Student: The target is the PTS transporter subunit EIIB from Brachyspira, possibly just one domain of it: MDIKKIASDIVQVAGKENIISVSSCATRLRLIVKDRSLIDDAKMQAIDGVNGVFFNSNQYQIVLGTEIVKNVYDAVVALGVSGINK

The starting nanobody, numbered sequentially along its chain, is: QVQLVETGGGLVQTGGSLRLSCKASGRTSSIFAMGWFRQAPGKERDFVAKIKFILGSITYADSVKGRFTISRDNASNMVYLLMNNLKPEDTAVYYCAAGILRREPGGYLLVYAYWGQGTQVTVSS

The two are predicted to dock like this:
Amino acid sequence: MDIKKIASDIVQVAGKENIISVSSCATRLRLIVKDRSLIDDAKMQAIDGVNGVFFNSNQYQIVLGTEIVKNVYDAVVALGVSGINK
Amino acid sequence: QVQLVETGGGLVQTGGSLRLSCKASGRTSSIFAMGWFRQAPGKERDFVAKIKFILGSITYADSVKGRFTISRDNASNMVYLLMNNLKPEDTAVYYCAAGILRREPGGYLLVYAYWGQGTQVTVSS
Repeated sequence: MDIKKIASDIVQVAGKENIISVSSCATRLRLIVKDRSLIDDAKMQAIDGVNGVFFNSNQYQIVLGTEIVKNVYDAVVALGVSGINK
Repeated sequence: QVQLVETGGGLVQTGGSLRLSCKASGRTSSIFAMGWFRQAPGKERDFVAKIKFILGSITYADSVKGRFTISRDNASNMVYLLMNNLKPEDTAVYYCAAGILRREPGGYLLVYAYWGQGTQVTVSS
């Protein structure tokens, strides 16, 4: 599974300029975005490693599972998206 | 409702090849992905390969990458698994599965809701 390609595809589908910040939890990557309506859910769902998409608590959430979520988060931050550290 | 029928299983020697086929019928417009899973006796069912219908994204388990190829024929609702360089550890019942996007509060989850009856693959030494 190509973590860098997954991260790149997520950022492209969401729109890099549309993403305010990224965080992760147990299984999900969470995006705060400027305009949720710009994101094509079917295209996001089609990305390798994506097992679900949700919009809850004003966040766009991408289910990646426990094995890859941290690595994808790191790769998204490496593409220049602002990561939220706790 | 979706029905899946696997064909192409059988007995083959180590190093040999087989091609599995899966035909989907019924309400196939709901299918988002199709994949192959396998289960050896006394083991849990393991992922082998999948193809998502949007963008054509393909994923392989590490144990089969470079040896197995999944492909899809949209016109006939067929998904294939070409298995090359077979090993005894590939011996299992191979299941075709169809994934749908199940509506959930706030979004959608990919679930493999439809399964075939399986086809036996036996790799002899």

Tutor: All the structures and outcomes here are a model's predictions, not measurements, and real binding may differ.

Student: What does I54Y do, in the binder's CDR2?

Tutor: Predicted binding is essentially unchanged. Ile54 rests against Ala46 in a target helix, while tyrosine rests against Ala42, a turn away. One small hydrophobic contact seems to be traded for another, and the starting design remains the incumbent.

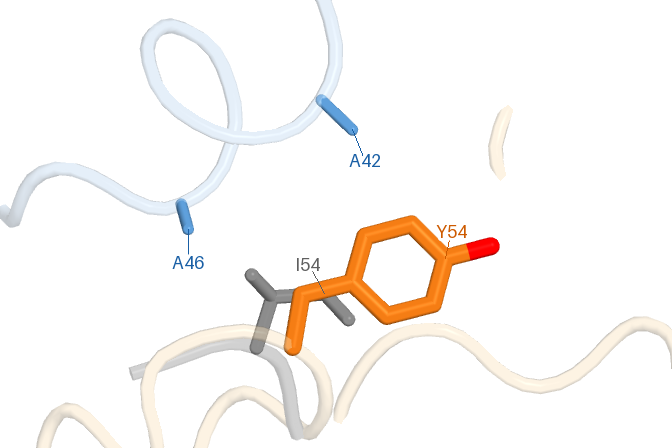
I54Y beside target Ala42 and Ala46, with the old side chain gray, the new one orange and target residues blue. Dashes in these pictures mark polar contacts in a single prediction; some don't hold up in repeat predictions, and the text doesn't count them.

Student: And I54L at the same position?

Tutor: Computed binding goes up, making this mutant the incumbent. Leucine touches both Ala42 and Ala46, and the binder's Leu109 gains a contact with target Phe54. Leucine branches farther from the backbone than isoleucine, which may help it span the two alanine methyl groups.

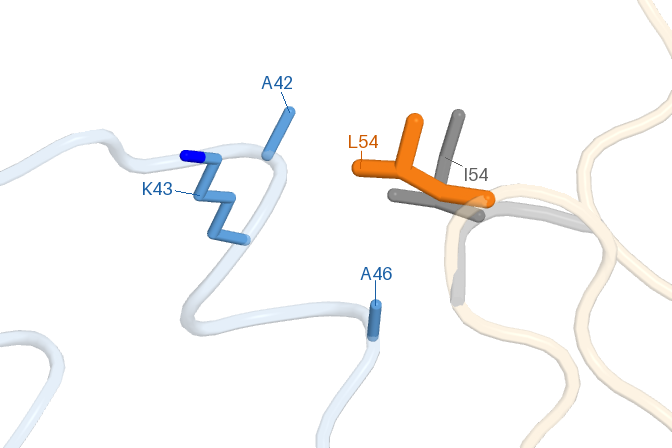
I54L with target Ala42, Lys43 and Ala46.

Student: With Leu54 in place, what about F32L in CDR1?

Tutor: It is a far poorer predicted binder. Phe32 lies against target Gln45 and Ala46, whereas leucine makes no lasting contact with the target. Both are hydrophobic, so the ring's reach and broad face are probably what matter.

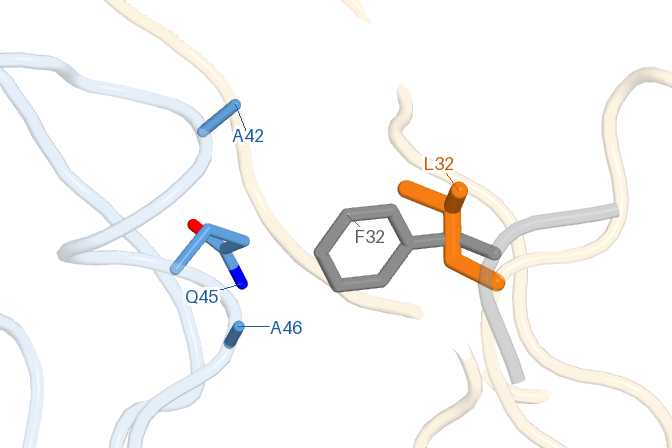
F32L with target Ala42, Gln45 and Ala46.

Student: How does L101Y in CDR3 fare?

Tutor: It falls far behind in the prediction. Leu101 sits against target Gln45, and with tyrosine the model cannot place the binder with confidence. Leucine may fit that spot closely, but there are no reliable new contacts to show what changes.

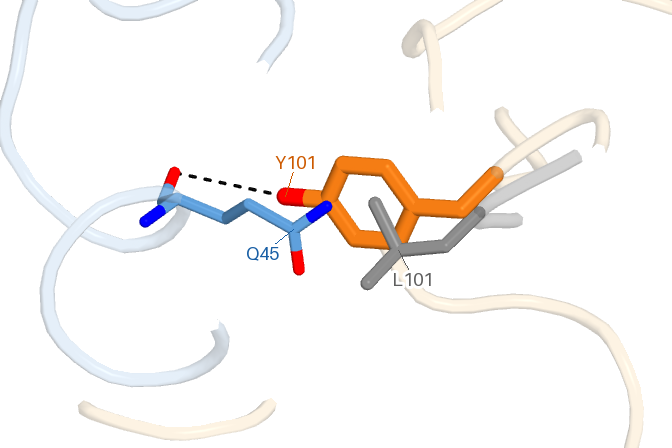
L101Y with target Gln45.

Student: What happens with Y108M, further along CDR3?

Tutor: It comes out about level in the prediction, so Tyr108 stays. Either residue makes a backbone-to-backbone hydrogen bond with Val53 in a target strand. That bond needs no particular side chain, and the tyrosine ring apparently adds little.

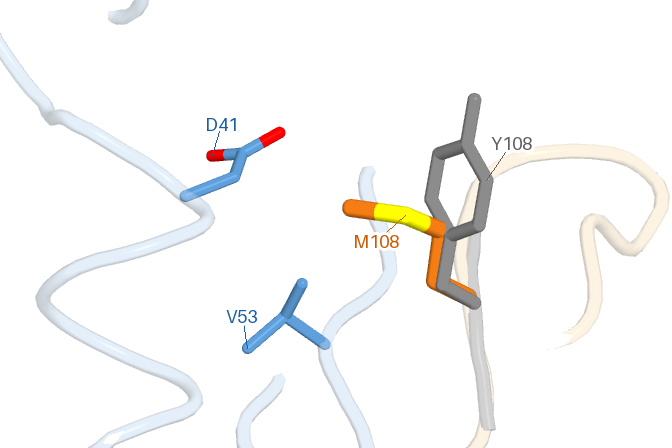
Y108M with target Asp41 and Val53.

Student: What about L54W in CDR2?

Tutor: Predicted binding is sharply reduced. Leucine covers target Ala42 and Ala46, while the tryptophan mutant has no dependable modelled arrangement on the target. The double ring may be hard to accommodate against this helix, though that is only an inference.

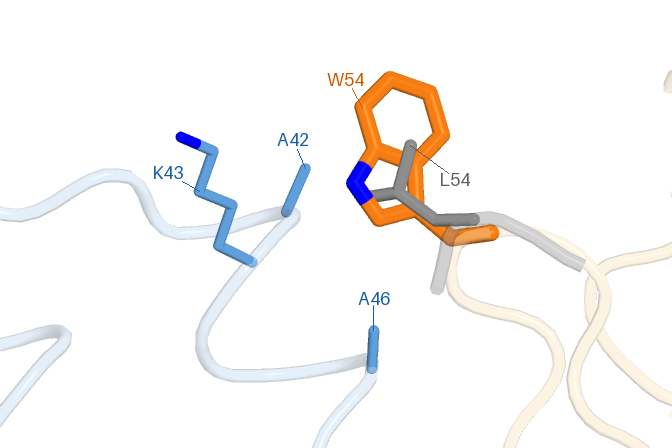
L54W with target Ala42, Lys43 and Ala46.

Student: What does Y108S give?

Tutor: A better predicted binder, which becomes the incumbent. Ser108 keeps the backbone bond to target Val53 and adds hydrogen bonds to Gln45 from both its backbone and its side chain. A small hydroxyl side chain seems to suit the glutamine's polar amide in a way that tyrosine and methionine do not.

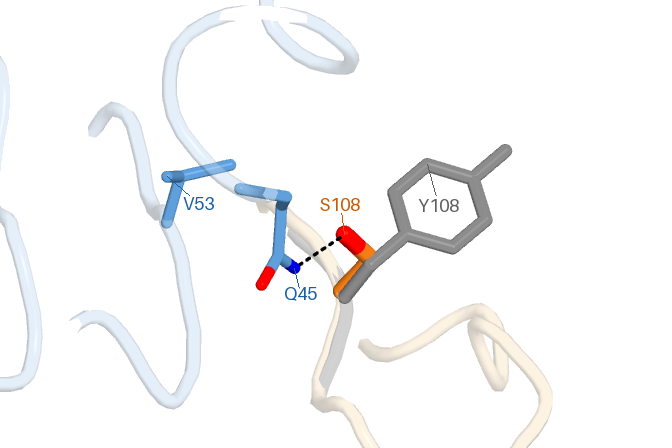
Y108S with target Gln45 and Val53.

Student: The incumbent now carries Leu54 and Ser108. How does L101D compare?

Tutor: Computed binding goes down steeply. In place of leucine's contact with target Gln45, the model finds no binding arrangement it trusts. Aspartate can accept hydrogen bonds from glutamine in principle, but together with the tyrosine result, this suggests that the position favors leucine's nonpolar shape.

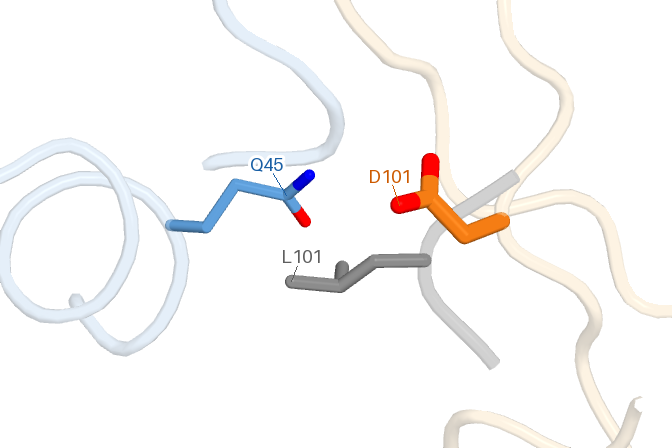
L101D with target Gln45.

Student: And L54F?

Tutor: That mutant comes out far behind in the prediction. In the incumbent, Leu54 touches target Lys43 as well as Ala42 and Ala46, and phenylalanine touches the same residues, so the contacts do not explain the drop. Nor is a ring always so costly here, since tyrosine roughly matches isoleucine in the starting design.

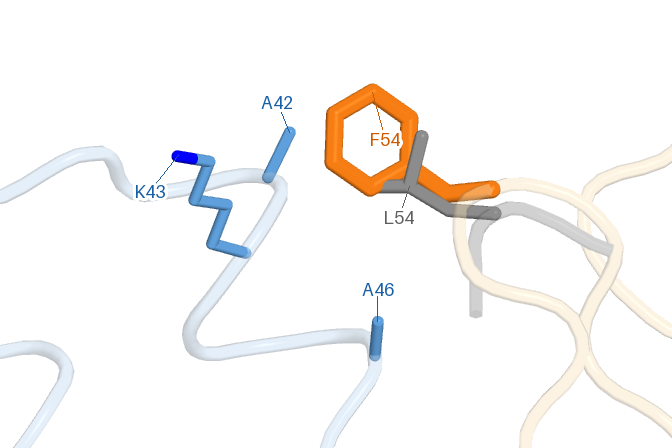
L54F with target Ala42, Lys43 and Ala46.

Student: What is the effect of F32I in CDR1?

Tutor: Predicted binding is reduced. Where phenylalanine lies on target Gln45 and Ala46, isoleucine only grazes Gln45, and the binder's Ser108 loses its hydrogen bonds to that glutamine. Like leucine, it seems a poor stand-in for the ring, which may also help hold Gln45 in position.

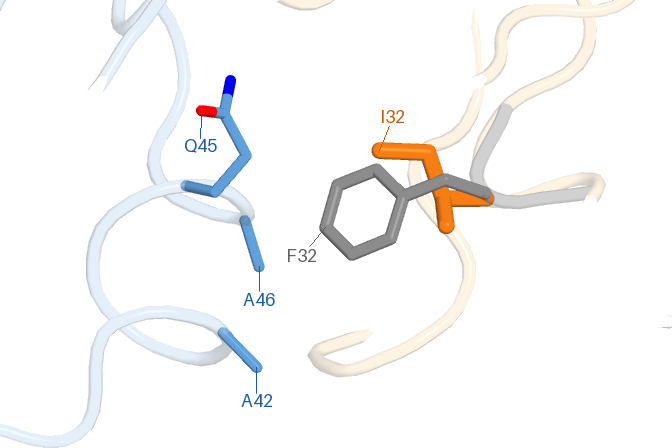
F32I with target Ala42, Gln45 and Ala46.

Student: How about S57T in CDR2?

Tutor: Predicted binding is improved, and Thr57 is carried forward. Ser57 hydrogen-bonds to the backbone of target Ala46 in the starting design, but by this stage it only brushes Ala46 and Asp48. Threonine makes that bond and also presses against Asp48. Its extra methyl group probably adds contact while steadying the hydroxyl.

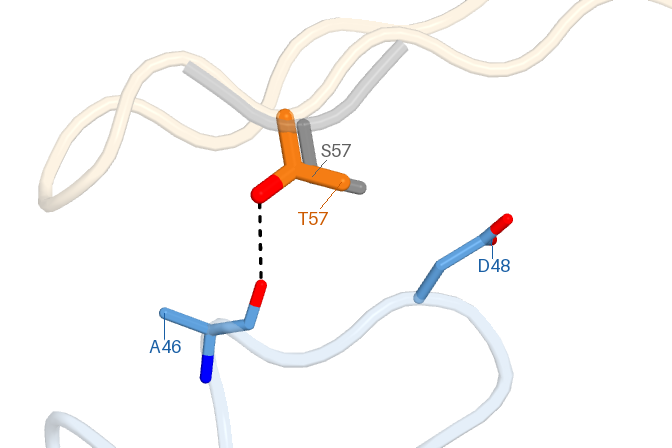
S57T with target Ala46 and Asp48.

Student: From that new incumbent, what does T57L do?

Tutor: It gives a much poorer predicted binder. Leucine touches target Ile47 and Asp48, but has no hydroxyl to bond with the Ala46 backbone. Extra nonpolar bulk apparently cannot replace a well-placed hydrogen bond where the helix runs into a loop.

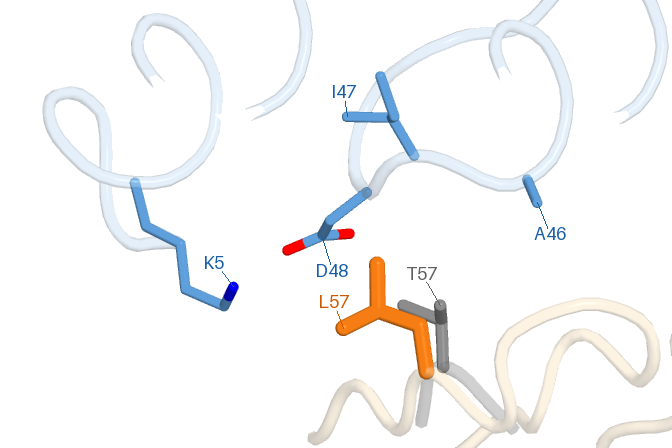
T57L with target Lys5, Ala46, Ile47 and Asp48.

Student: What about K52V, also in CDR2?

Tutor: Computed binding drops a long way. Lys52 hydrogen-bonds to the backbone of target Gln45, Ile47 and Val50 and leans on Ala46, and valine keeps only the Ala46 contact. Elsewhere in the binder, Leu54 loses Ala46, Thr57 loses Asp48, and Ser108 loses its backbone bond to Gln45. Exposed carbonyl oxygens at the end of a helix suit a positively charged amine, so the lysine probably anchors this whole region.

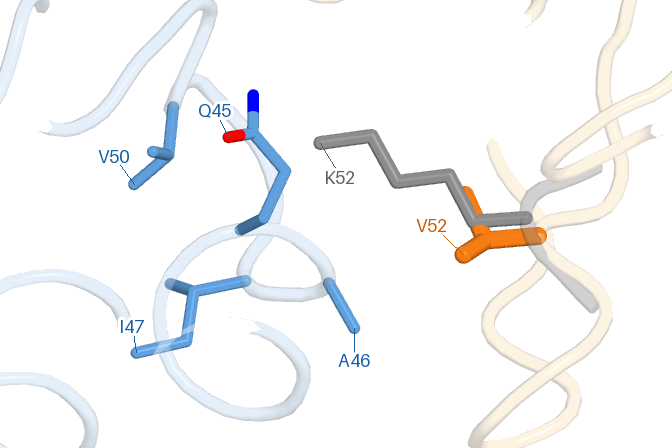
K52V with target Gln45, Ala46, Ile47 and Val50.

Student: How does G106H in CDR3 come out?

Tutor: Predicted binding is about the same, and Gly106 stays. Histidine preserves glycine's backbone-to-backbone hydrogen bond with target Phe55 and adds a contact with Asn56. There seems to be room for a side chain, but this one brings no clear gain.

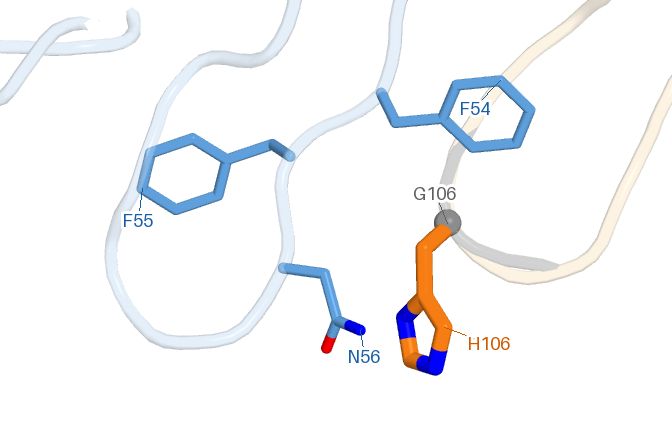
G106H with target Phe54, Phe55 and Asn56.

Student: And T59L, on the CDR2 side?

Tutor: It comes out behind in the prediction. Thr59 hydrogen-bonds to target Asp48, whereas leucine only skims Asp48 and Met1. A carboxylate pairs well with a hydroxyl donor, and the loss of that pairing is the likely cost.

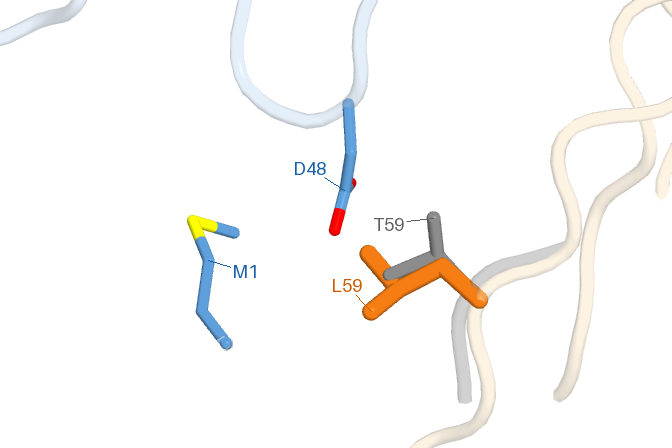
T59L with target Met1 and Asp48.

Student: What does G106A do?

Tutor: Computed binding goes down. Alanine keeps the backbone bond to target Phe55 and touches Asn56, just as histidine does, so the contacts leave the difference unexplained. Since the larger histidine is tolerated, simple crowding or a strict need for glycine is unlikely to be the reason.

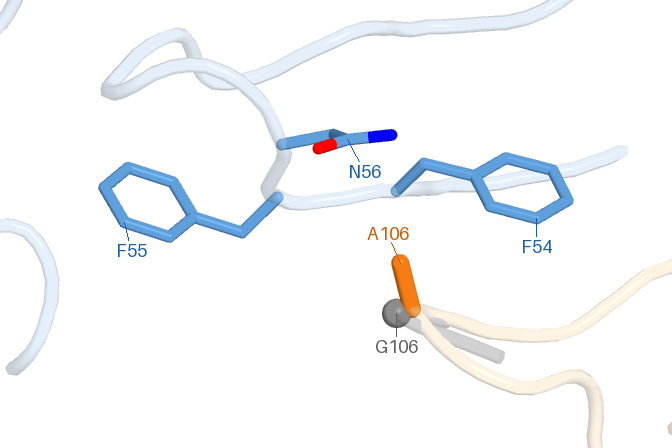
G106A with target Phe54, Phe55 and Asn56.

Student: What about S108P?

Tutor: Predicted binding is greatly reduced. Ser108 bonds to target Gln45 and Val53, but with proline the model is unsure how the binder sits. Proline lacks both a hydroxyl and a backbone NH, and it restricts the chain's shape. That could disrupt the pairing with Val53 that tyrosine, methionine and serine all maintain.

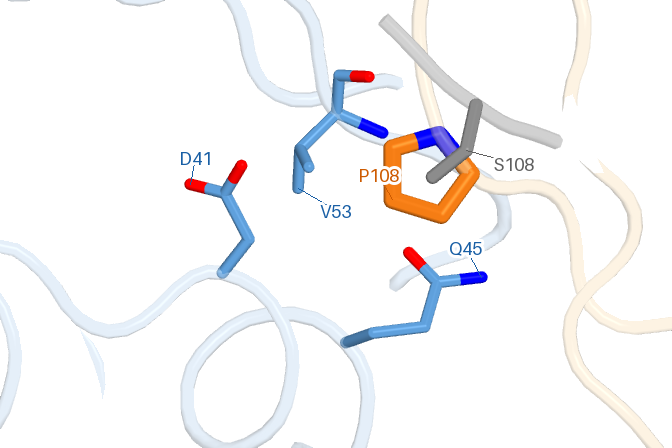
S108P with target Asp41, Gln45 and Val53.

Student: How does K52L fare?

Tutor: It is a far poorer predicted binder. Leucine retains the contact with target Ala46 but none of lysine's bonds to the backbone of Gln45, Ile47 and Val50, and the binder's Ser108 again loses its backbone bond to Gln45. With valine behaving similarly, the amine at lysine's tip looks like the important part.

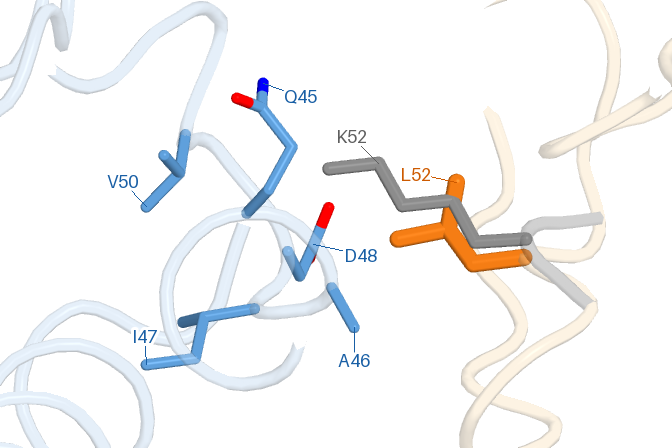
K52L with target Gln45, Ala46, Ile47, Asp48 and Val50.

Student: And L54D?

Tutor: It ends up far behind in the prediction. Aspartate forms a salt bridge with target Lys43 and still touches Ala46, but gives up leucine's contact with Ala42, while the binder's Ser108 loses its backbone bond to Gln45. A surface salt bridge competes with water, and probably does not repay the cost of putting a charge against the alanines.

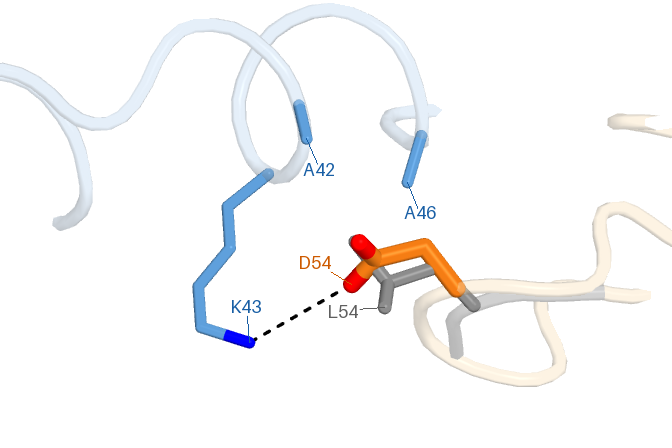
L54D with target Ala42, Lys43 and Ala46.

Student: Which design is best overall?

Tutor: The one carrying I54L, S57T and Y108S. It is a far better predicted binder than the starting design, and its interface is modelled with confidence. Its sequence is: QVQLVETGGGLVQTGGSLRLSCKASGRTSSIFAMGWFRQAPGKERDFVAKIKFLLGTITYADSVKGRFTISRDNASNMVYLLMNNLKPEDTAVYYCAAGILRREPGGSLLVYAYWGQGTQVTVSS

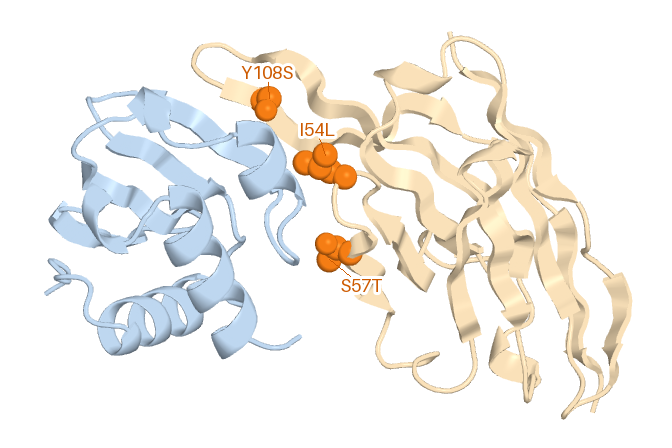
The final complex, with the target pale blue, the binder pale orange and the side chains that differ from the start as orange spheres.

Student: So what does this target want from a binder?

Tutor: Around the target's helix, the predictions favor closely fitting hydrophobic side chains: Phe32 over Gln45 and Ala46, Leu101 against Gln45, and Leu54 across Ala42, Lys43 and Ala46. Leu55 also touches Ala46, though no edit tests it.

At the helix end and the following loop, they favor hydrogen-bond donors. Lys52 supplies an amine for the backbone of Gln45, Ile47 and Val50, while Thr57 and Thr59 offer hydroxyls to the Ala46 backbone and to Asp48, respectively.

Along the target's strand, they favor backbone pairing from CDR3, with Gly106, Ser108 and Leu110 meeting Phe55, Val53 and Asn51. Serine does best of the residues tried at 108, where it also bonds to Gln45. The binder's Glu104 and Leu109, both unedited, lie against target Phe54.

The predictions argue against leucine or isoleucine at binder position 32, aliphatic replacements at 52, 57 or 59, rings or aspartate in place of the leucines at 54 and 101, alanine at 106, and proline at 108. What they favor is keeping the hydrogen bonds intact and refining the fit around them with modestly sized side chains.